The target was a RidA family protein from Acinetobacter: MTFSNPDIGYFEQDLFDAFSFSQIAETEHMVFFSGVAPLKGGLADLQLIGSNSSEQLSFVLDIIEKCLKHSNLEKKNIIAWTFYTTDIQEFAAKASPVLNQWLEGHKPTSTTVEVSGLIHPEQTIEITVTALRT

The starting binder was an antibody Fv: VH: EVQLVQSGAEVKKPGESLKISCKGSGYTWIFDAIGWVRQMPGKGLEWMGDIVIDFDAPYYSEKFKVQVTISADKSISTAYLQWSSLKASDTAMYYCARVENGRSKYLDYWGQGTLVTVSS VL: DIVMTQTPLSLSVTPGQPASISCRSSQSLVDEYGYSFLHWYLQKPGQSPQLLIYEASNRFEGVPDRFSGSGSGTDFTLKISRVEAEDVGVYYCMQSFEREFTFGQGTKVEIK

Backbone model:
Amino acid sequence: MTFSNPDIGYFEQDLFDAFSFSQIAETEHMVFFSGVAPLKGGLADLQLIGSNSSEQLSFVLDIIEKCLKHSNLEKKNIIAWTFYTTDIQEFAAKASPVLNQWLEGHKPTSTTVEVSGLIHPEQTIEITVTALRT
Amino acid sequence: EVQLVQSGAEVKKPGESLKISCKGSGYTWIFDAIGWVRQMPGKGLEWMGDIVIDFDAPYYSEKFKVQVTISADKSISTAYLQWSSLKASDTAMYYCARVENGRSKYLDYWGQGTLVTVSS
Amino acid sequence: DIVMTQTPLSLSVTPGQPASISCRSSQSLVDEYGYSFLHWYLQKPGQSPQLLIYEASNRFEGVPDRFSGSGSGTDFTLKISRVEAEDVGVYYCMQSFEREFTFGQGTKVEIK
Repeated sequence: MTFSNPDIGYFEQDLFDAFSFSQIAETEHMVFFSGVAPLKGGLADLQLIGSNSSEQLSFVLDIIEKCLKHSNLEKKNIIAWTFYTTDIQEFAAKASPVLNQWLEGHKPTSTTVEVSGLIHPEQTIEITVTALRT
Repeated sequence: EVQLVQSGAEVKKPGESLKISCKGSGYTWIFDAIGWVRQMPGKGLEWMGDIVIDFDAPYYSEKFKVQVTISADKSISTAYLQWSSLKASDTAMYYCARVENGRSKYLDYWGQGTLVTVSS
Repeated sequence: DIVMTQTPLSLSVTPGQPASISCRSSQSLVDEYGYSFLHWYLQKPGQSPQLLIYEASNRFEGVPDRFSGSGSGTDFTLKISRVEAEDVGVYYCMQSFEREFTFGQGTKVEIK
């Protein structure tokens, strides 16, 4: 079982240390990603990426794809993901075309919930991912 | 509402130590920082450094990193700027400001300033 | 360090007339996501600085719409469409592209 924080233009190590988490956990058959947020940098140098939900989603999907590549996986290896949003009506209206195009026909199991807040006050989306090796 | 309240004006002699404070209220994001800006008499603004209070994570401008200490007490939401040995050239107005540490690090709320006068 | 150069350093303006302040940086302040790390502040006489414009063009809350910012790369402009008496003070640009934040020299705006 392996835990890693790949150098992919996402969080710096001080953030992982301060909150005691890893980005990727891998077993023989299963791969898990911590929730991916539209943020990058470290404790003293954070940056929110995206001025709206669509831009934030695009960044999050890019990070997820880089995590997949780090683990030698593809989008089709995603078996389940959960969306946390601060505005479920806006997400439902705007996310489908972006997700459909990104997924290229793949249809993982999906949960979407509205939450009262995420770690950054202007953050609108966070996504957890579970993937399976084939 | 965000408020930054600084300690009062100081009159000191060269060689003395000094610690000035900036107490913040009305903001809740744990990654925001308190920064320090110097304005010498009749001059412009100079960035000195900042600190993320909740993680005691200071950053120093290269110009000031050996001249001052930046510290915090998160239990009272207070940042400090400290000199171990003041010089006459430290005579200036010192502002604190909130650094928005989740976008582009602009200084959105400012304290009222602390005038430090160092003279023989 | 990124050098920030403001022009003019002083402006004398008739009330109701426009004013324009230029800020030039020694390197680009725009990141790979298109964000401009350039901000404008006003220090009125006897007061602390206050934020006017962040990220080149966004007005901070409570800032009148007669203030506007524009520009990208290394060249940025603050405009006041109709100067009022309360707009007197020193205007500063600041870059936050690098952690070594730097300010321009300031532009003093006065009323004729």

The site consisted mostly of target loops, one running from Leu43 to Asn52 and another from Ile119 to Glu122, with Ala18 and Phe19 on a helix nearby. Binder residues are marked HC for heavy chain or LC for light chain, and unmarked residues belong to the target. Numbering is sequential along each chain.

Structures and outcomes alike were computed rather than measured, with each swap judged by how a prediction scored the interface. Every step was compared with the incumbent, the best design up to that point.

## Step 1: HC 31 and LC 31

Swapping HC phenylalanine 31 to leucine and LC aspartate 31 to glutamate was predicted to impair binding severely. In CDR-H1, HC Phe31 had nestled against Leu15, Phe19, Leu43 and Leu46, while LC Asp31 in CDR-L1 had hydrogen-bonded to Gln47. Leucine may have been too small for that hydrophobic patch, but the variant could not be placed reliably, and either swap could have been responsible. The starting design stayed.

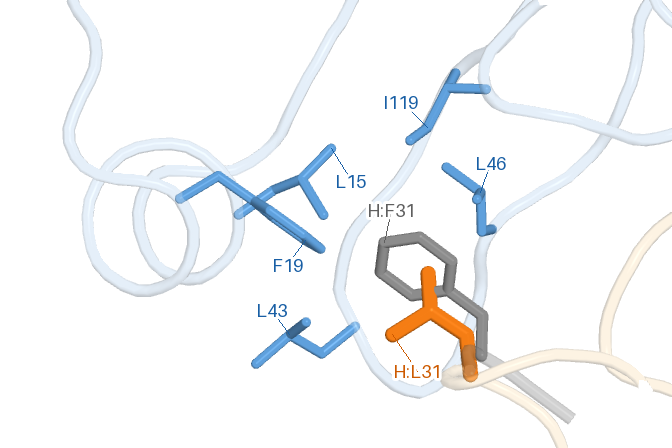
HC phenylalanine 31 to leucine near Phe19, Leu43 and Leu46, with the old side chain gray, the new one orange and target residues blue. Dashes in these pictures mark polar contacts in a single prediction; only those that persist from model to model count as bonds in the text.

## Step 2: HC 29 and HC 103

With HC tryptophan 29 to asparagine and HC arginine 103 to leucine, the antibody was predicted to bind more tightly, and it became the incumbent. In CDR-H1, HC Asn29 kept tryptophan's contact with Pro121 but gave up Leu46, His120 and a hydrogen bond to the Ile119 backbone. In CDR-H3, HC 103 traded a salt bridge with Glu122 for packing against Ser51 and a hydrogen bond from its own backbone to Gln47.

Those exchanges did not obviously explain a gain. Perhaps the interface had settled differently, since HC Ala57 now reached Ala44, and HC Tyr59 reached Ala44 and Asp45.

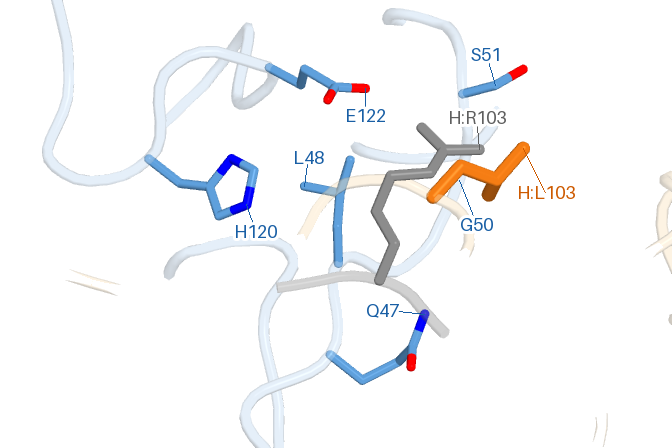
HC arginine 103 to leucine, with Gln47, Ser51 and Glu122.

## Step 3: HC 29 and HC 55

Next came HC asparagine 29 to serine and HC phenylalanine 55 to glutamine, a pair far inferior by the score. HC Ser29 still touched Pro121. In CDR-H2, HC Phe55 had covered Ala18, Phe19 and Leu43, and glutamine lost Ala18. A polar amide was probably a poor match for that greasy surface, though it was not tested alone.

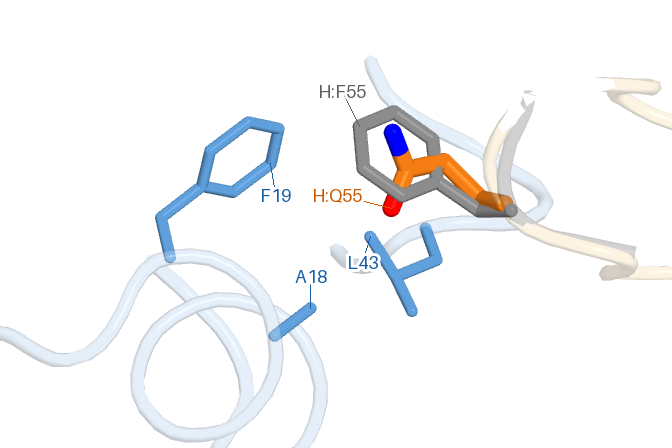
HC phenylalanine 55 to glutamine beside Ala18, Phe19 and Leu43.

## Step 4: HC 103 and LC 33

Changing HC leucine 103 to arginine and LC tyrosine 33 to phenylalanine was predicted to be beneficial, and both swaps were carried forward. The restored arginine kept the backbone bond to Gln47 and hydrogen-bonded to Ser51, without recovering its salt bridge. In CDR-L1, LC Tyr33 had rested on Glu55, whereas phenylalanine also lay against Ile49 and Gly50. Shedding the hydroxyl may have let the ring sit closer to this loop, although the credit belonged to the pair.

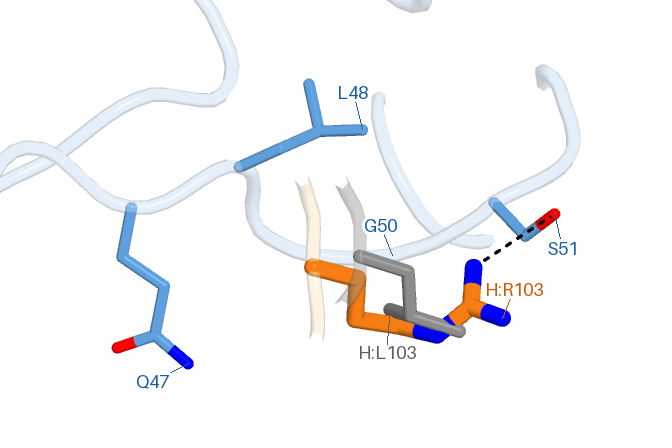
HC leucine 103 to arginine, with Gln47, Leu48, Gly50 and Ser51.

## Step 5: HC 52 and HC 55

The variant with HC valine 52 to tyrosine and HC phenylalanine 55 to leucine was expected to be a much weaker binder. In CDR-H2, tyrosine pressed on Leu43 and Ala44, which valine had only grazed. However, HC Leu55 held on to Phe19 alone, and HC Phe31 lost its own contact with Phe19. Together with step 3, this suggested that HC 55 needed a broad ring as well as hydrophobicity, though the bulky tyrosine may also have interfered.

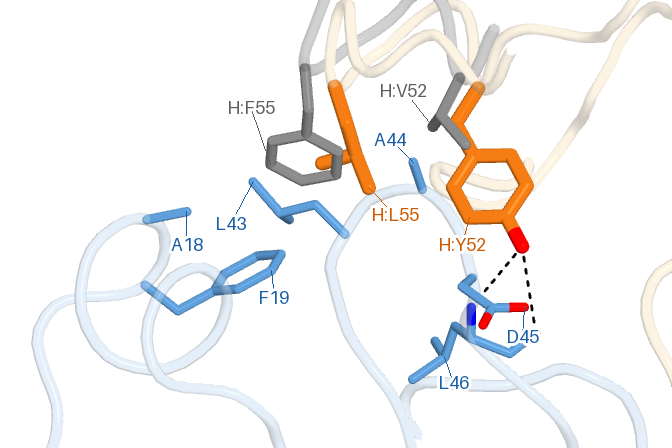
HC valine 52 to tyrosine and HC phenylalanine 55 to leucine, facing Ala18, Phe19, Leu43 and Ala44.

## Step 6: HC 102 and LC 99

Together, HC glycine 102 to isoleucine and LC arginine 99 to serine were predicted to be highly deleterious. HC Gly102 in CDR-H3 had skimmed Gln47, Leu48, His120 and Glu122. LC Arg99 in CDR-L3 had hydrogen-bonded to the Ala44 backbone and leaned on Asp45. Isoleucine might have crowded the space between the target loops, and serine lacked arginine's reach, but there was no trustworthy structure to check either idea.

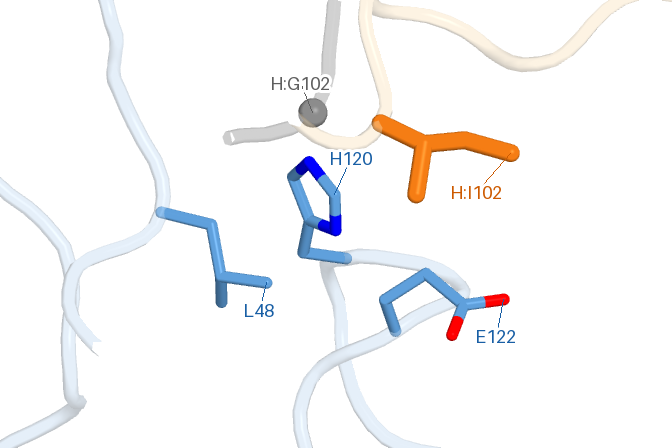
HC glycine 102 to isoleucine among Leu48, His120 and Glu122.

## Step 7: HC 52 and HC 100

Swapping HC valine 52 to serine and HC glutamate 100 to asparagine was predicted to be neutral, so the incumbent stood. HC 52 remained at the fringe, near Leu43. In CDR-H3, HC Glu100 had put a negative charge close to Glu122, and the uncharged asparagine merely brushed that residue. Either relieving the repulsion was worth little, or the serine offset it.

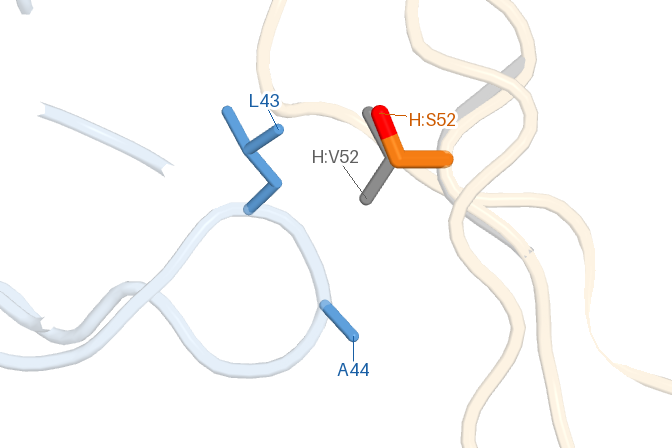
HC valine 52 to serine next to Leu43 and Ala44.

## Step 8: HC 59 and LC 35

After HC tyrosine 59 to isoleucine and LC tyrosine 35 to lysine, the antibody was predicted to bind more weakly. Isoleucine preserved the CDR-H2 contacts with Ala44 and Asp45. In CDR-L1, LC Tyr35 had lain against Ser51 and Glu55, hydrogen-bonding to the latter. Lysine might seem a natural partner for Glu55, yet it formed no salt bridge and scarcely reached Ser51. HC Arg103 and LC Arg99 also lost hydrogen bonds, so the cost may have been spread across the interface.

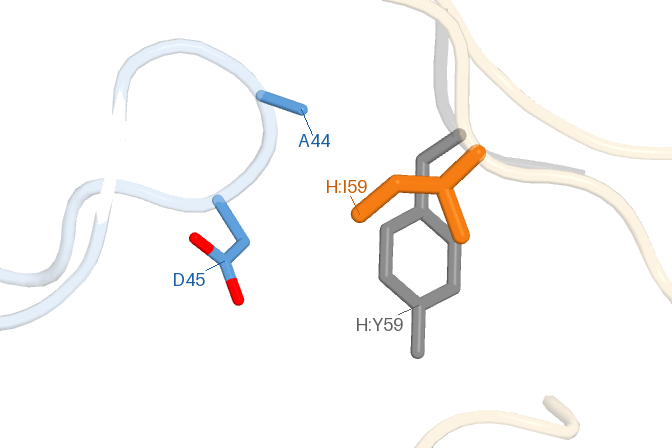
HC tyrosine 59 to isoleucine beside Ala44 and Asp45.

## Step 9: HC 57 and LC 33

The combination of HC alanine 57 to leucine and LC phenylalanine 33 to asparagine was greatly inferior by the score. In CDR-H2, HC Leu57 kept Leu43 but lost Ala44, and HC Tyr59 came away from Ala44 and Asp45. LC Asn33 made only glancing contacts, whereas the ring had covered Ile49, Gly50 and Glu55. Added bulk in one place and lost bulk in another plausibly shifted the fit.

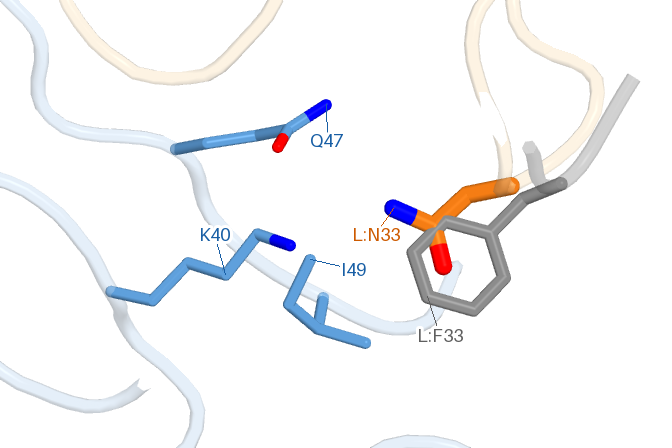
LC phenylalanine 33 to asparagine near Lys40, Gln47 and Ile49, with the old binder overlaid on the new pose.

## Step 10: HC 52 and HC 105

Taking HC valine 52 to methionine and HC lysine 105 to methionine was predicted to impair binding sharply. HC Met52 gained packing against Asp45 and Leu46. In CDR-H3, though, HC Lys105 had donated a hydrogen bond to the Leu46 backbone. Methionine, lacking that amino group, found no lasting contact, and this loss may have outweighed the new packing.

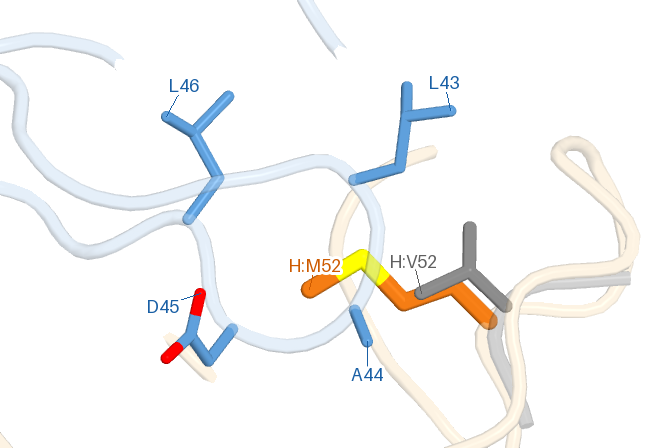
HC valine 52 to methionine along Leu43 through Leu46.

## Step 11: HC 100 and HC 103

Swapping HC glutamate 100 to lysine and HC arginine 103 to histidine was predicted to improve binding, giving a new incumbent. HC Lys100 turned the like-charge encounter with Glu122 into a salt bridge. HC His103 exchanged bonds with Gln47 and Ser51 for hydrogen bonds to the Leu48 and Gly50 backbones, and settled against Ile49 and Gly50. HC Asn101 also gained hydrogen bonds to His120 and the Leu46 backbone. Set beside step 7, this hinted that reversing the charge did more than removing it, although histidine may have contributed.

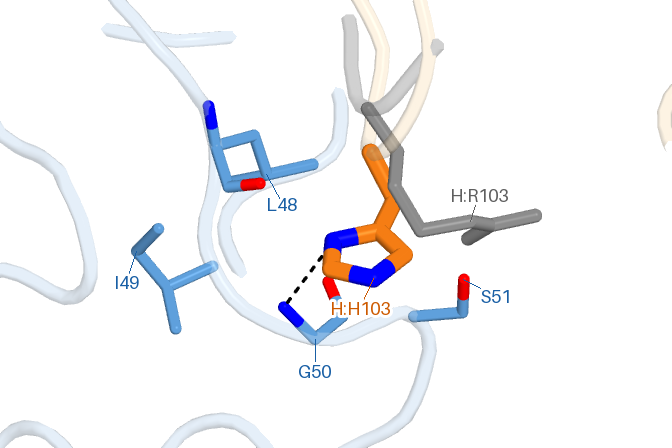
HC arginine 103 to histidine along Leu48 through Ser51.

## Step 12: HC 50 and HC 59

With HC aspartate 50 to tyrosine and HC tyrosine 59 to glutamine, the design was expected to be a weaker binder. HC Tyr50 packed against Ala44 and hydrogen-bonded to its backbone, where aspartate had hardly reached. But HC Gln59 lost Asp45, and HC Ala57 parted from Leu43 and Ala44. The new contacts apparently did not repay the disturbance to CDR-H2.

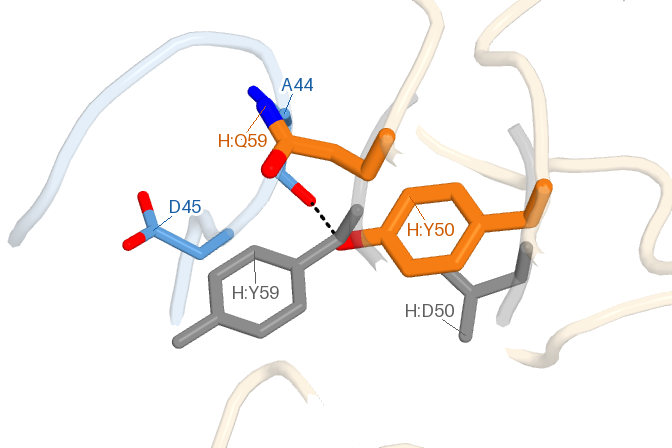
HC tyrosine 59 to glutamine and HC aspartate 50 to tyrosine, with Ala44 and Asp45.

## Step 13: HC 58 and HC 103

Changing HC proline 58 to alanine and HC histidine 103 to arginine left predicted binding about the same, and the incumbent remained. Either residue at HC 58, in CDR-H2, only grazed Ala44. Arginine replaced histidine's contacts with a hydrogen bond to Ser51 and another from its own backbone to Glu122, seemingly an even trade.

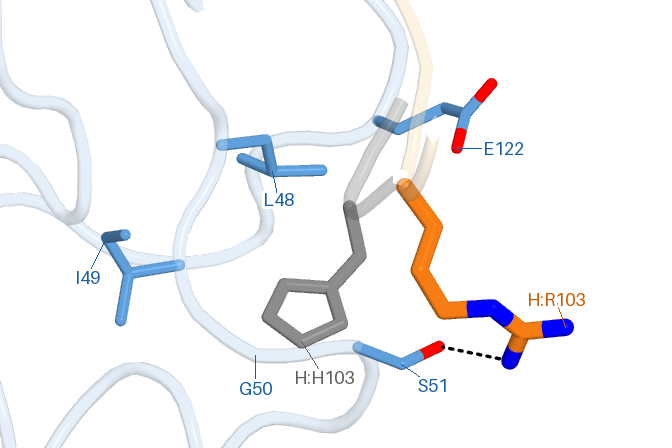
HC histidine 103 to arginine near Leu48, Gly50, Ser51 and Glu122.

## Step 14: HC 29 and HC 31

The pairing of HC asparagine 29 to histidine with HC phenylalanine 31 to glutamine was predicted to be deleterious. HC His29 kept Pro121 but lost the hydrogen bond that asparagine had by now formed with His120. HC Phe31 had contacted Phe19, Leu46 and Ile119, whereas glutamine reached Leu46 and His120. As in step 1, removing this ring probably cost hydrophobic packing, though again it was not the only swap.

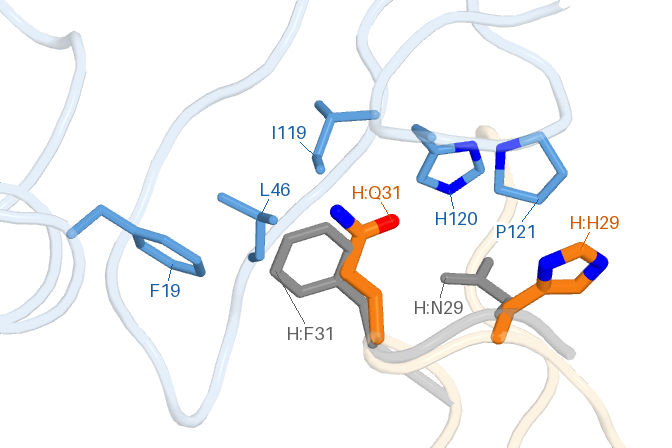
HC phenylalanine 31 to glutamine and HC asparagine 29 to histidine, with Phe19, Leu46, Ile119, His120 and Pro121.

## The best design and its lessons

The best design was the one from step 11: VH: EVQLVQSGAEVKKPGESLKISCKGSGYTNIFDAIGWVRQMPGKGLEWMGDIVIDFDAPYYSEKFKVQVTISADKSISTAYLQWSSLKASDTAMYYCARVKNGHSKYLDYWGQGTLVTVSS VL: DIVMTQTPLSLSVTPGQPASISCRSSQSLVDEFGYSFLHWYLQKPGQSPQLLIYEASNRFEGVPDRFSGSGSGTDFTLKISRVEAEDVGVYYCMQSFEREFTFGQGTKVEIK

It differed from the start in HC Asn29, HC Lys100, HC His103 and LC Phe33. It was predicted to bind far more tightly, with a confidently modelled interface.

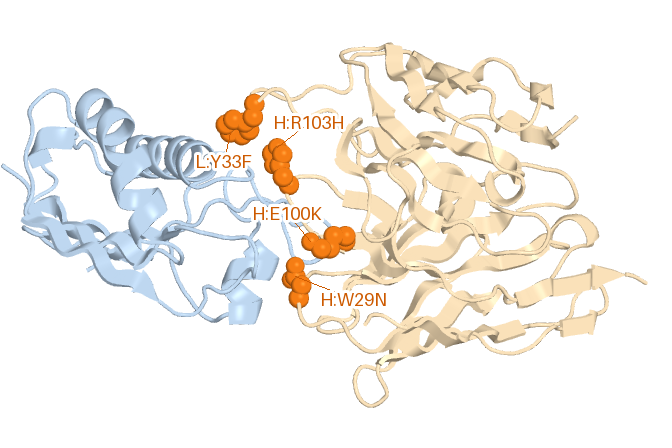
The whole complex, with the target pale blue, the binder pale orange and side chains that differ from the start as orange spheres.

So what did this target want? Swaps always came in pairs, so each preference remained an inference. The predictions favored aromatic rings at HC 31 and HC 55 for the hydrophobic patch around Phe19, phenylalanine at LC 33 over Ile49 and Gly50, and tyrosine at LC 35 beside Glu55. Around Ala44, they favored a small HC 57, tyrosine at HC 59 and arginine at LC 99.

In CDR-H3, they favored a positive charge at HC 100 opposite Glu122, glycine at HC 102, and hydrogen-bond donors at HC 101 and HC 105 for the Leu46 backbone. HC 103 accepted histidine or arginine, and asparagine served at HC 29. The predictions argued against shrinking the aromatic side chains or replacing them with polar ones, adding bulk at HC 50, 52, 57 or 102, and giving up the long donors that reached the target's backbone.